The starting design was a 121-residue nanobody that sat against a largely helical face of a YlxR domain-containing protein from Helicobacter, using all three CDR loops. All structures were modeled, and every effect on binding is a prediction drawn from them, not a measurement.

Target: MSKVTRYYATKSVRMCVACRQRDLQKNLIRFKVLESALQLYDGSGRSFYVCYMCLPQRKTQQIIKRIVKKAENLQEQIEEIAQICQK

Starting nanobody: EVQLVESGGGLVQPGGSLTLSCAASGSISSFYAVAWYRQAPGKKRELVAGILSNGYTSYMDSVKGRFTISRDNAKNSVYLQMNSLRAEDTAVYYCTATKGAVPTSDDDVYWGQGTLVTVSS

Structure prediction before any mutation:
Amino acid sequence: MSKVTRYYATKSVRMCVACRQRDLQKNLIRFKVLESALQLYDGSGRSFYVCYMCLPQRKTQQIIKRIVKKAENLQEQIEEIAQICQK
Amino acid sequence: EVQLVESGGGLVQPGGSLTLSCAASGSISSFYAVAWYRQAPGKKRELVAGILSNGYTSYMDSVKGRFTISRDNAKNSVYLQMNSLRAEDTAVYYCTATKGAVPTSDDDVYWGQGTLVTVSS
Repeated sequence: MSKVTRYYATKSVRMCVACRQRDLQKNLIRFKVLESALQLYDGSGRSFYVCYMCLPQRKTQQIIKRIVKKAENLQEQIEEIAQICQK
Repeated sequence: EVQLVESGGGLVQPGGSLTLSCAASGSISSFYAVAWYRQAPGKKRELVAGILSNGYTSYMDSVKGRFTISRDNAKNSVYLQMNSLRAEDTAVYYCTATKGAVPTSDDDVYWGQGTLVTVSS
């Protein structure tokens, strides 16, 4: 009798919008998208995921700017969220 | 300003091992991340492994289980242990250090000059 087969559970796997690689949700930063702002995901609403290592890349910053239109303090919002997630 | 110097590259046979070192001229322990990239001739540069300020590590899929990134804050150094090397691992390896999660200029990201790893018979 295989315990691995019995305990095979669906893991929360998501895809980084920048590198398109899959990882466990807990290993990714999850951002919530508002009209003109980005914040830490709070349990509901539109969101997307980014790898911690992809986040500082210029490509990733451009992708986030396209997702969050008209954000005035986007860089500060990203930095604050990243610091919270690393703690 | 921080300068990064890679060392430890060389010629090695398939299945062999190398340890790459990245020495920083100053403290990088509070930087957002330190990472190894590689670039083979004619190919795009790719992220190989990274270590966050809180110690979390990540690896590209093709090197998981073979490569290990580690950090020695007292020596301002980061290492990449490469085991079970394959021909596909042949590349110039670059150390990078990123101060914050959102670099605002080139001054927020530091790159070494690179060290060549050749895996060949």

Numbering is sequential along each chain, not by an antibody scheme. In CDR1, Tyr32 lay against target Tyr52, Pro56 and Gln86, while Ala33 joined framework Leu47 on target Met53. CDR2 reached target Asn27, Tyr52 and Gln86. In CDR3, Ala101, Val102 and Pro103 covered a patch including target Leu55, Pro56 and Ile78, and the loop's backbone hydrogen-bonded to target Glu79. Each variant was compared with its parent sequence, the best design up to that point.

When introduced into CDR3, threonine 98 to tryptophan had no clear effect on predicted binding. Both side chains rested on target Pro56, so the larger ring found no new partner. The edit was not kept.

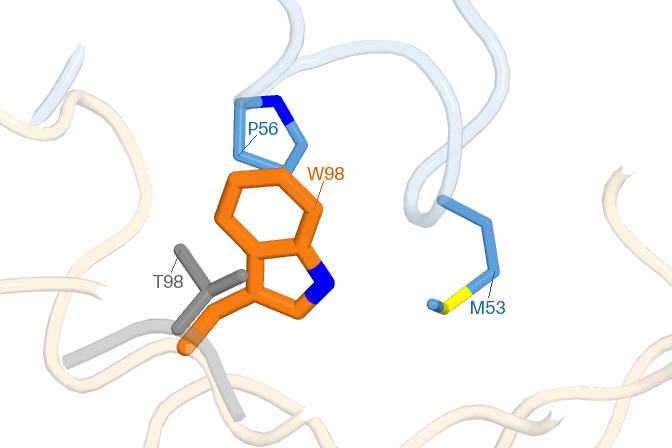
Threonine 98 to tryptophan, with the old side chain in gray, the new one in orange, and target Met53 and Pro56 in blue. In every panel, a dashed line is a polar contact in that particular model; the description keeps to bonds found in a majority of the models.

Threonine 104 to glutamine rendered the modeled binder about as potent as the parent sequence. Either polar residue at this CDR3 position only grazed target Gln75, and threonine stayed.

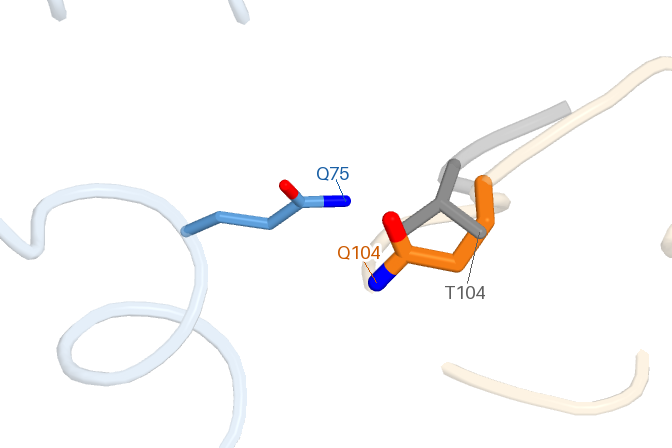
Threonine 104 to glutamine, beside target Gln75.

When the binder took on alanine 33 to leucine, the predicted result was an improvement in binding. Leucine kept the contact with target Met53, probably covering more of that nonpolar side chain. Binder Ser58 now also met Met53, and framework Asp61 lay against target Gln21, bonding to it through its own backbone. This variant became the parent sequence.

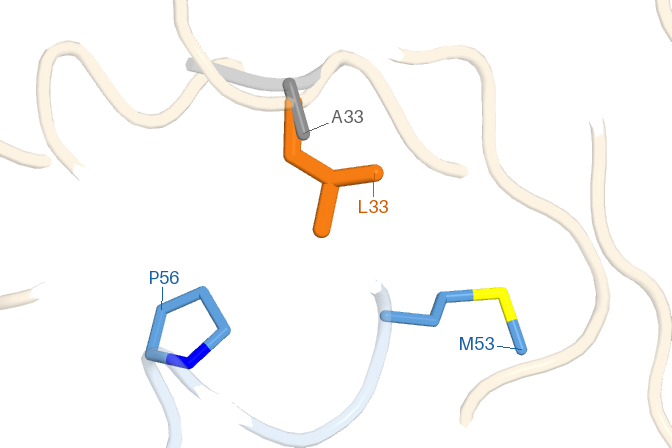
Alanine 33 to leucine, with target Met53 and Pro56.

Carrying glycine 50 to methionine, the binder was predicted to bind far worse than the parent sequence. Gly50, in CDR2, had lightly touched target Met53. The variant could not be placed reliably, so crowding there was only an inference. Glycine was retained.

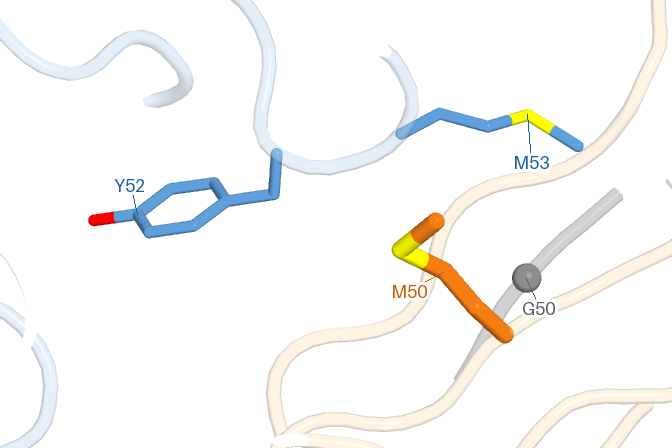
Glycine 50 to methionine, with target Tyr52 and Met53.

With glycine 100 to arginine, computed binding improved. Glycine had only brushed target Pro56 and Glu79, whereas arginine lay against Glu79. Its positive charge plausibly suited that acidic residue, although no salt bridge was evident. This CDR3 edit was carried forward.

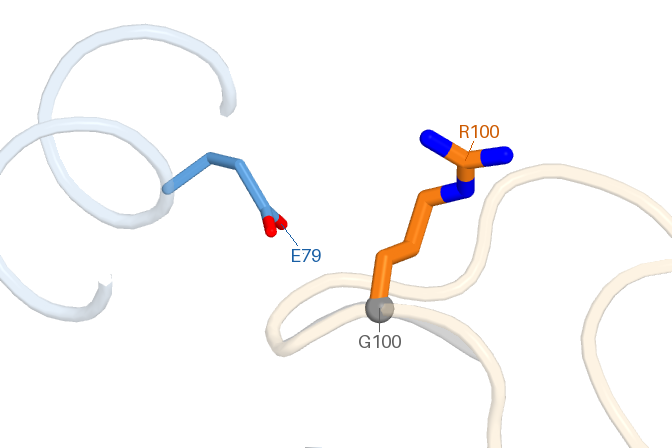
Glycine 100 to arginine, beside target Glu79.

Serine 53 to lysine, in CDR2, was expected to leave the binder holding the target about as tightly. Serine's hydrogen bond to target Gln86 gave way to a glancing contact, suggesting that this bond was dispensable. The parent sequence was unchanged.

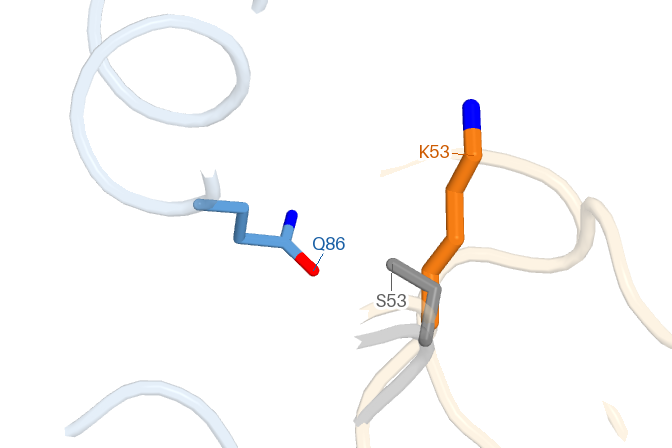
Serine 53 to lysine, beside target Gln86.

When introduced into CDR1, phenylalanine 31 to leucine impaired predicted binding. Neither residue touched the target consistently, so the contacts did not explain the loss. Phenylalanine, which was kept, may have supported the loop's shape.

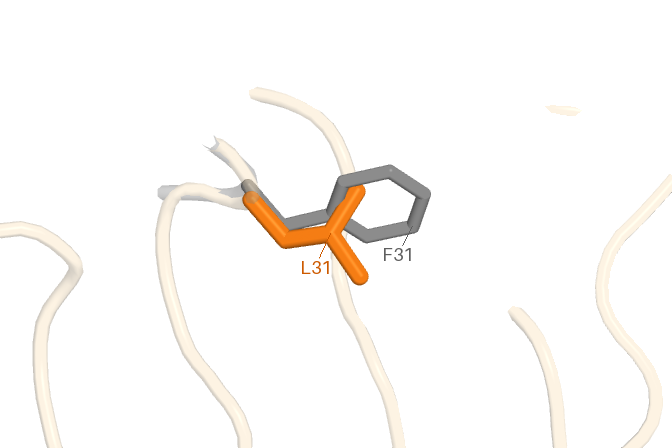
Phenylalanine 31 to leucine, with no target residue near enough to draw.

Proline 103 to alanine rendered the modeled binder less potent than the parent sequence. Proline had nestled against target Pro56, while alanine only skimmed Pro56 and Gln61. Removing the ring probably cost both nonpolar contact and loop rigidity, and the edit was dropped.

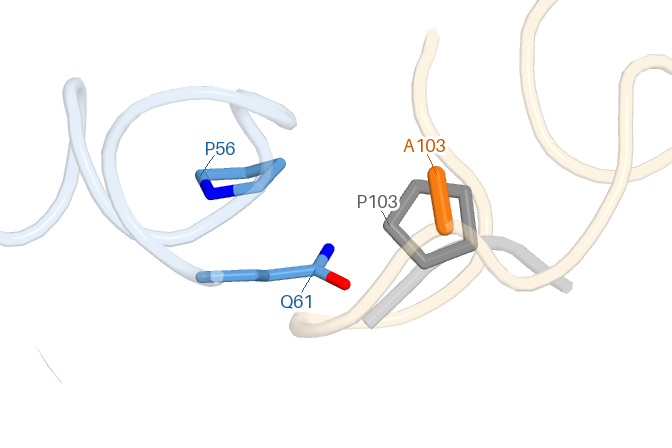
Proline 103 to alanine, with target Pro56 and Gln61.

When the binder took on alanine 101 to lysine, the computed result was weaker binding. Lysine reached target Leu55 and Ala82 and hydrogen-bonded to the target backbone at Ala82 and Lys87. However, this position's backbone bond to target Glu79 disappeared, as did the contacts of binder Tyr32, Ser53 and Asn54 with target Gln86. The new contacts apparently did not repay those lost, and alanine stayed.

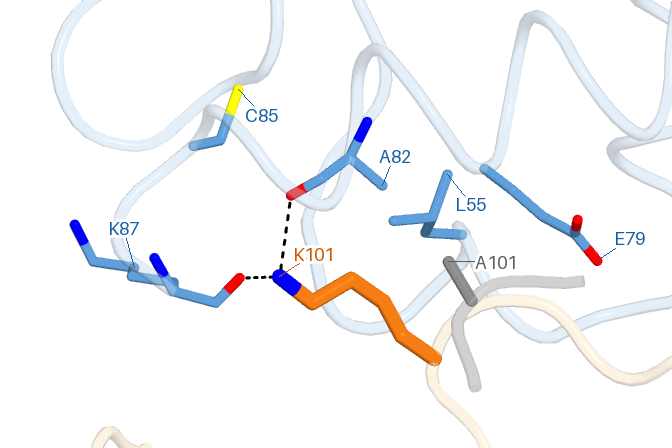
Alanine 101 to lysine, with target Leu55, Glu79, Ala82, Cys85 and Lys87.

Carrying both serine 53 to lysine and serine 58 to glycine, the binder was predicted to bind better than the parent sequence. Lys53 bonded to target Gln86 through its own backbone, and Gly58 largely withdrew from target Met53. Target Gln21 gained hydrogen bonds from the binder's Tyr59 backbone and Asp61, plus contact with binder Met60. Because the lysine alone had been neutral, glycine probably contributed, by itself or with lysine, perhaps by letting the following residues settle closer. Both edits were carried forward.

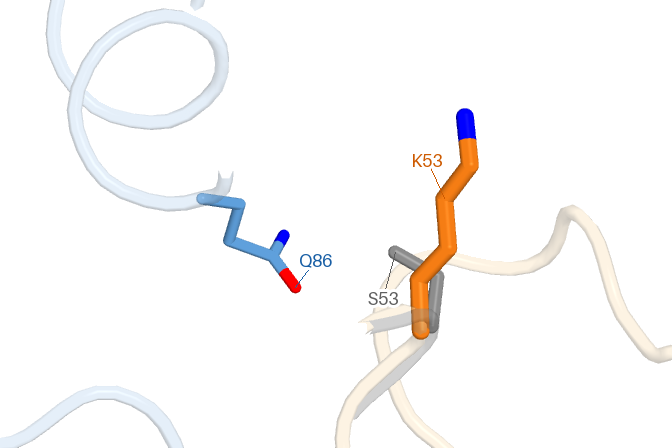
Serine 53 to lysine, shown with target Gln86.

With proline 103 to alanine, now made in the new parent sequence, predicted binding weakened. This time alanine kept the contact with target Pro56, hinting that proline's shape or backbone restraint mattered beyond simply reaching it. Proline was retained.

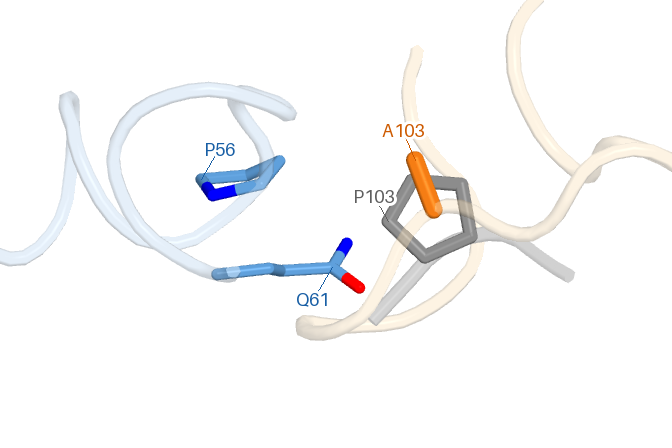
Proline 103 to alanine, near target Pro56 and Gln61.

Valine 102 to isoleucine with proline 103 to glycine was expected to leave the binder holding the target far less tightly. Isoleucine preserved valine's contacts with target Gln61, Gln75, Ile78 and Glu79. Glycine lost target Pro56 and only grazed Gln61, and the recently gained contacts with target Gln21 vanished. A slackened loop seemed the likelier cause, but the edits were not tested separately. Neither was kept.

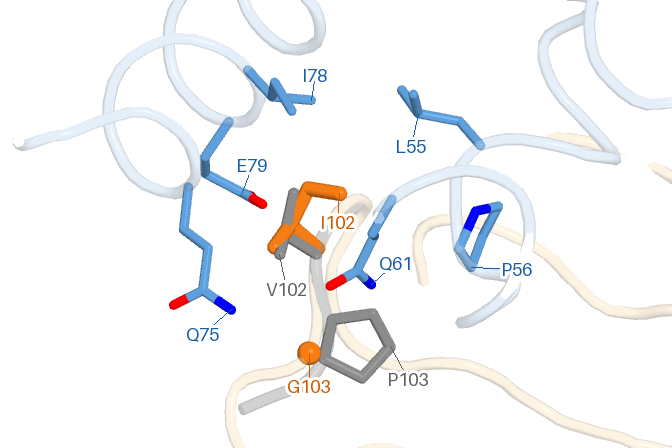
Valine 102 to isoleucine and proline 103 to glycine, with target Leu55, Pro56, Gln61, Gln75, Ile78 and Glu79.

When introduced into the parent sequence, proline 103 to leucine impaired computed binding. Leucine still lay against target Pro56, and binder Met60 gained contact with target Cys19. Nonpolar bulk thus appeared unable to replace the ring, and the edit was discarded.

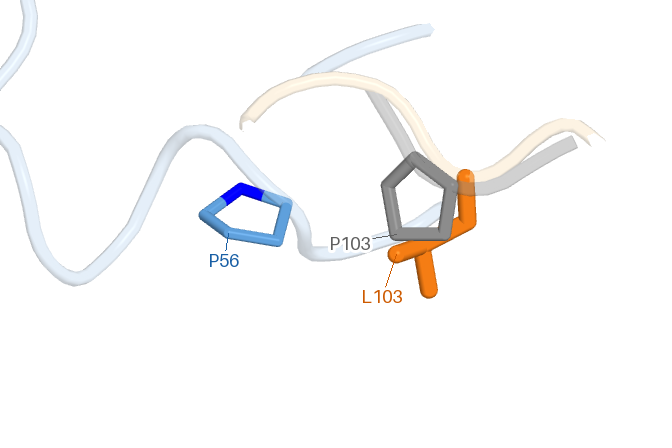
Proline 103 to leucine, beside target Pro56.

Glycine 58 to tyrosine with tyrosine 59 to asparagine rendered the modeled binder less potent. Tyr58 pressed against target Asn27, Tyr52 and Met53 and hydrogen-bonded to the Asn27 backbone, but position 59 lost its backbone bond to target Gln21. Either edit could have displaced that backbone, and neither was retained.

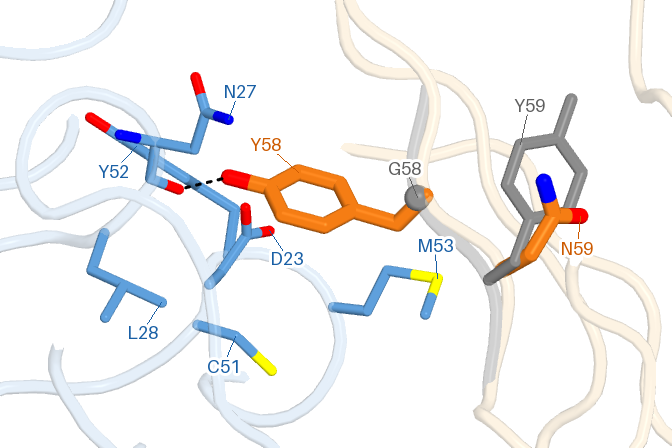
Glycine 58 to tyrosine and tyrosine 59 to asparagine, with target residues including Asn27, Tyr52 and Met53.

When the binder took on two reversions, glycine 58 to serine and arginine 100 to glycine, the predicted result was a large loss of binding. Ser58 regained target Met53, but Gly100 scarcely reached target Glu79, and the Gln21 contacts that had arrived with Gly58 were lost. This agreed with the earlier gains without showing each edit's share. The parent sequence stood.

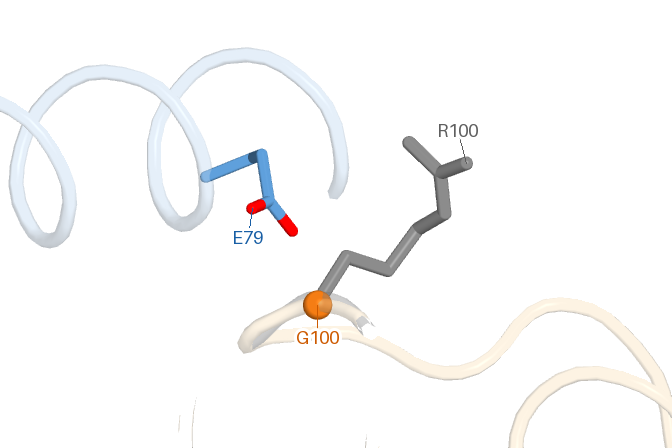
Arginine 100 to glycine, beside target Glu79.

Carrying glycine 50 to leucine and proline 103 to serine, the binder was computed to bind far worse than the parent sequence. Leu50 met target Met53, while Ser103 made no lasting contact. Binder Tyr32 left target Tyr52 and Pro56, gaining contact with target Ala82 and a backbone bond to Gln86, which suggested a shifted pose. Both positions had resisted other edits, so neither could be singled out, and the variant was set aside.

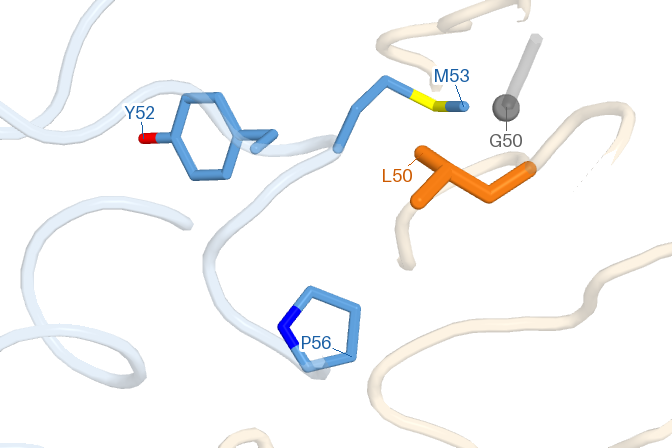
Glycine 50 to leucine, with target Tyr52, Met53 and Pro56.

The best design overall combined alanine 33 to leucine, serine 53 to lysine, serine 58 to glycine and glycine 100 to arginine. It was predicted to bind far better than the starting design, through a confidently modeled interface that also included a hydrogen bond from framework Tyr37 to target Gln57.

Final nanobody: EVQLVESGGGLVQPGGSLTLSCAASGSISSFYLVAWYRQAPGKKRELVAGILKNGYTGYMDSVKGRFTISRDNAKNSVYLQMNSLRAEDTAVYYCTATKRAVPTSDDDVYWGQGTLVTVSS

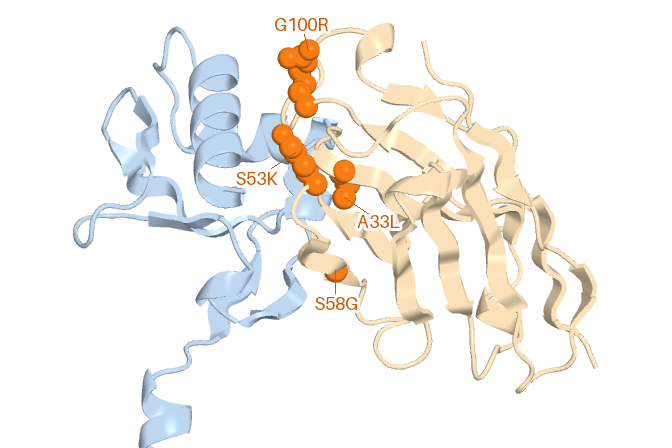
The final complex, with the target in pale blue, the binder in pale orange and side chains that differ from the start as orange spheres.

Against this target, the predictions favored nonpolar cover for its Tyr52, Met53 and Pro56, supplied by binder Tyr32, Leu33, Leu47, Leu52 and Pro103. At target Glu79, they favored arginine at binder position 100, beside backbone hydrogen bonds from a small Ala101 and a branched, nonpolar Val102. They also favored glycine at binder positions 50 and 58, with residues 59 to 61 lying against target Gln21, and phenylalanine over leucine at position 31. Larger side chains at binder positions 98 and 104 offered no predicted gain. The models disfavored replacing Pro103 or adding bulk at positions 50, 101 and possibly 58, where new contacts came in variants that lost established ones.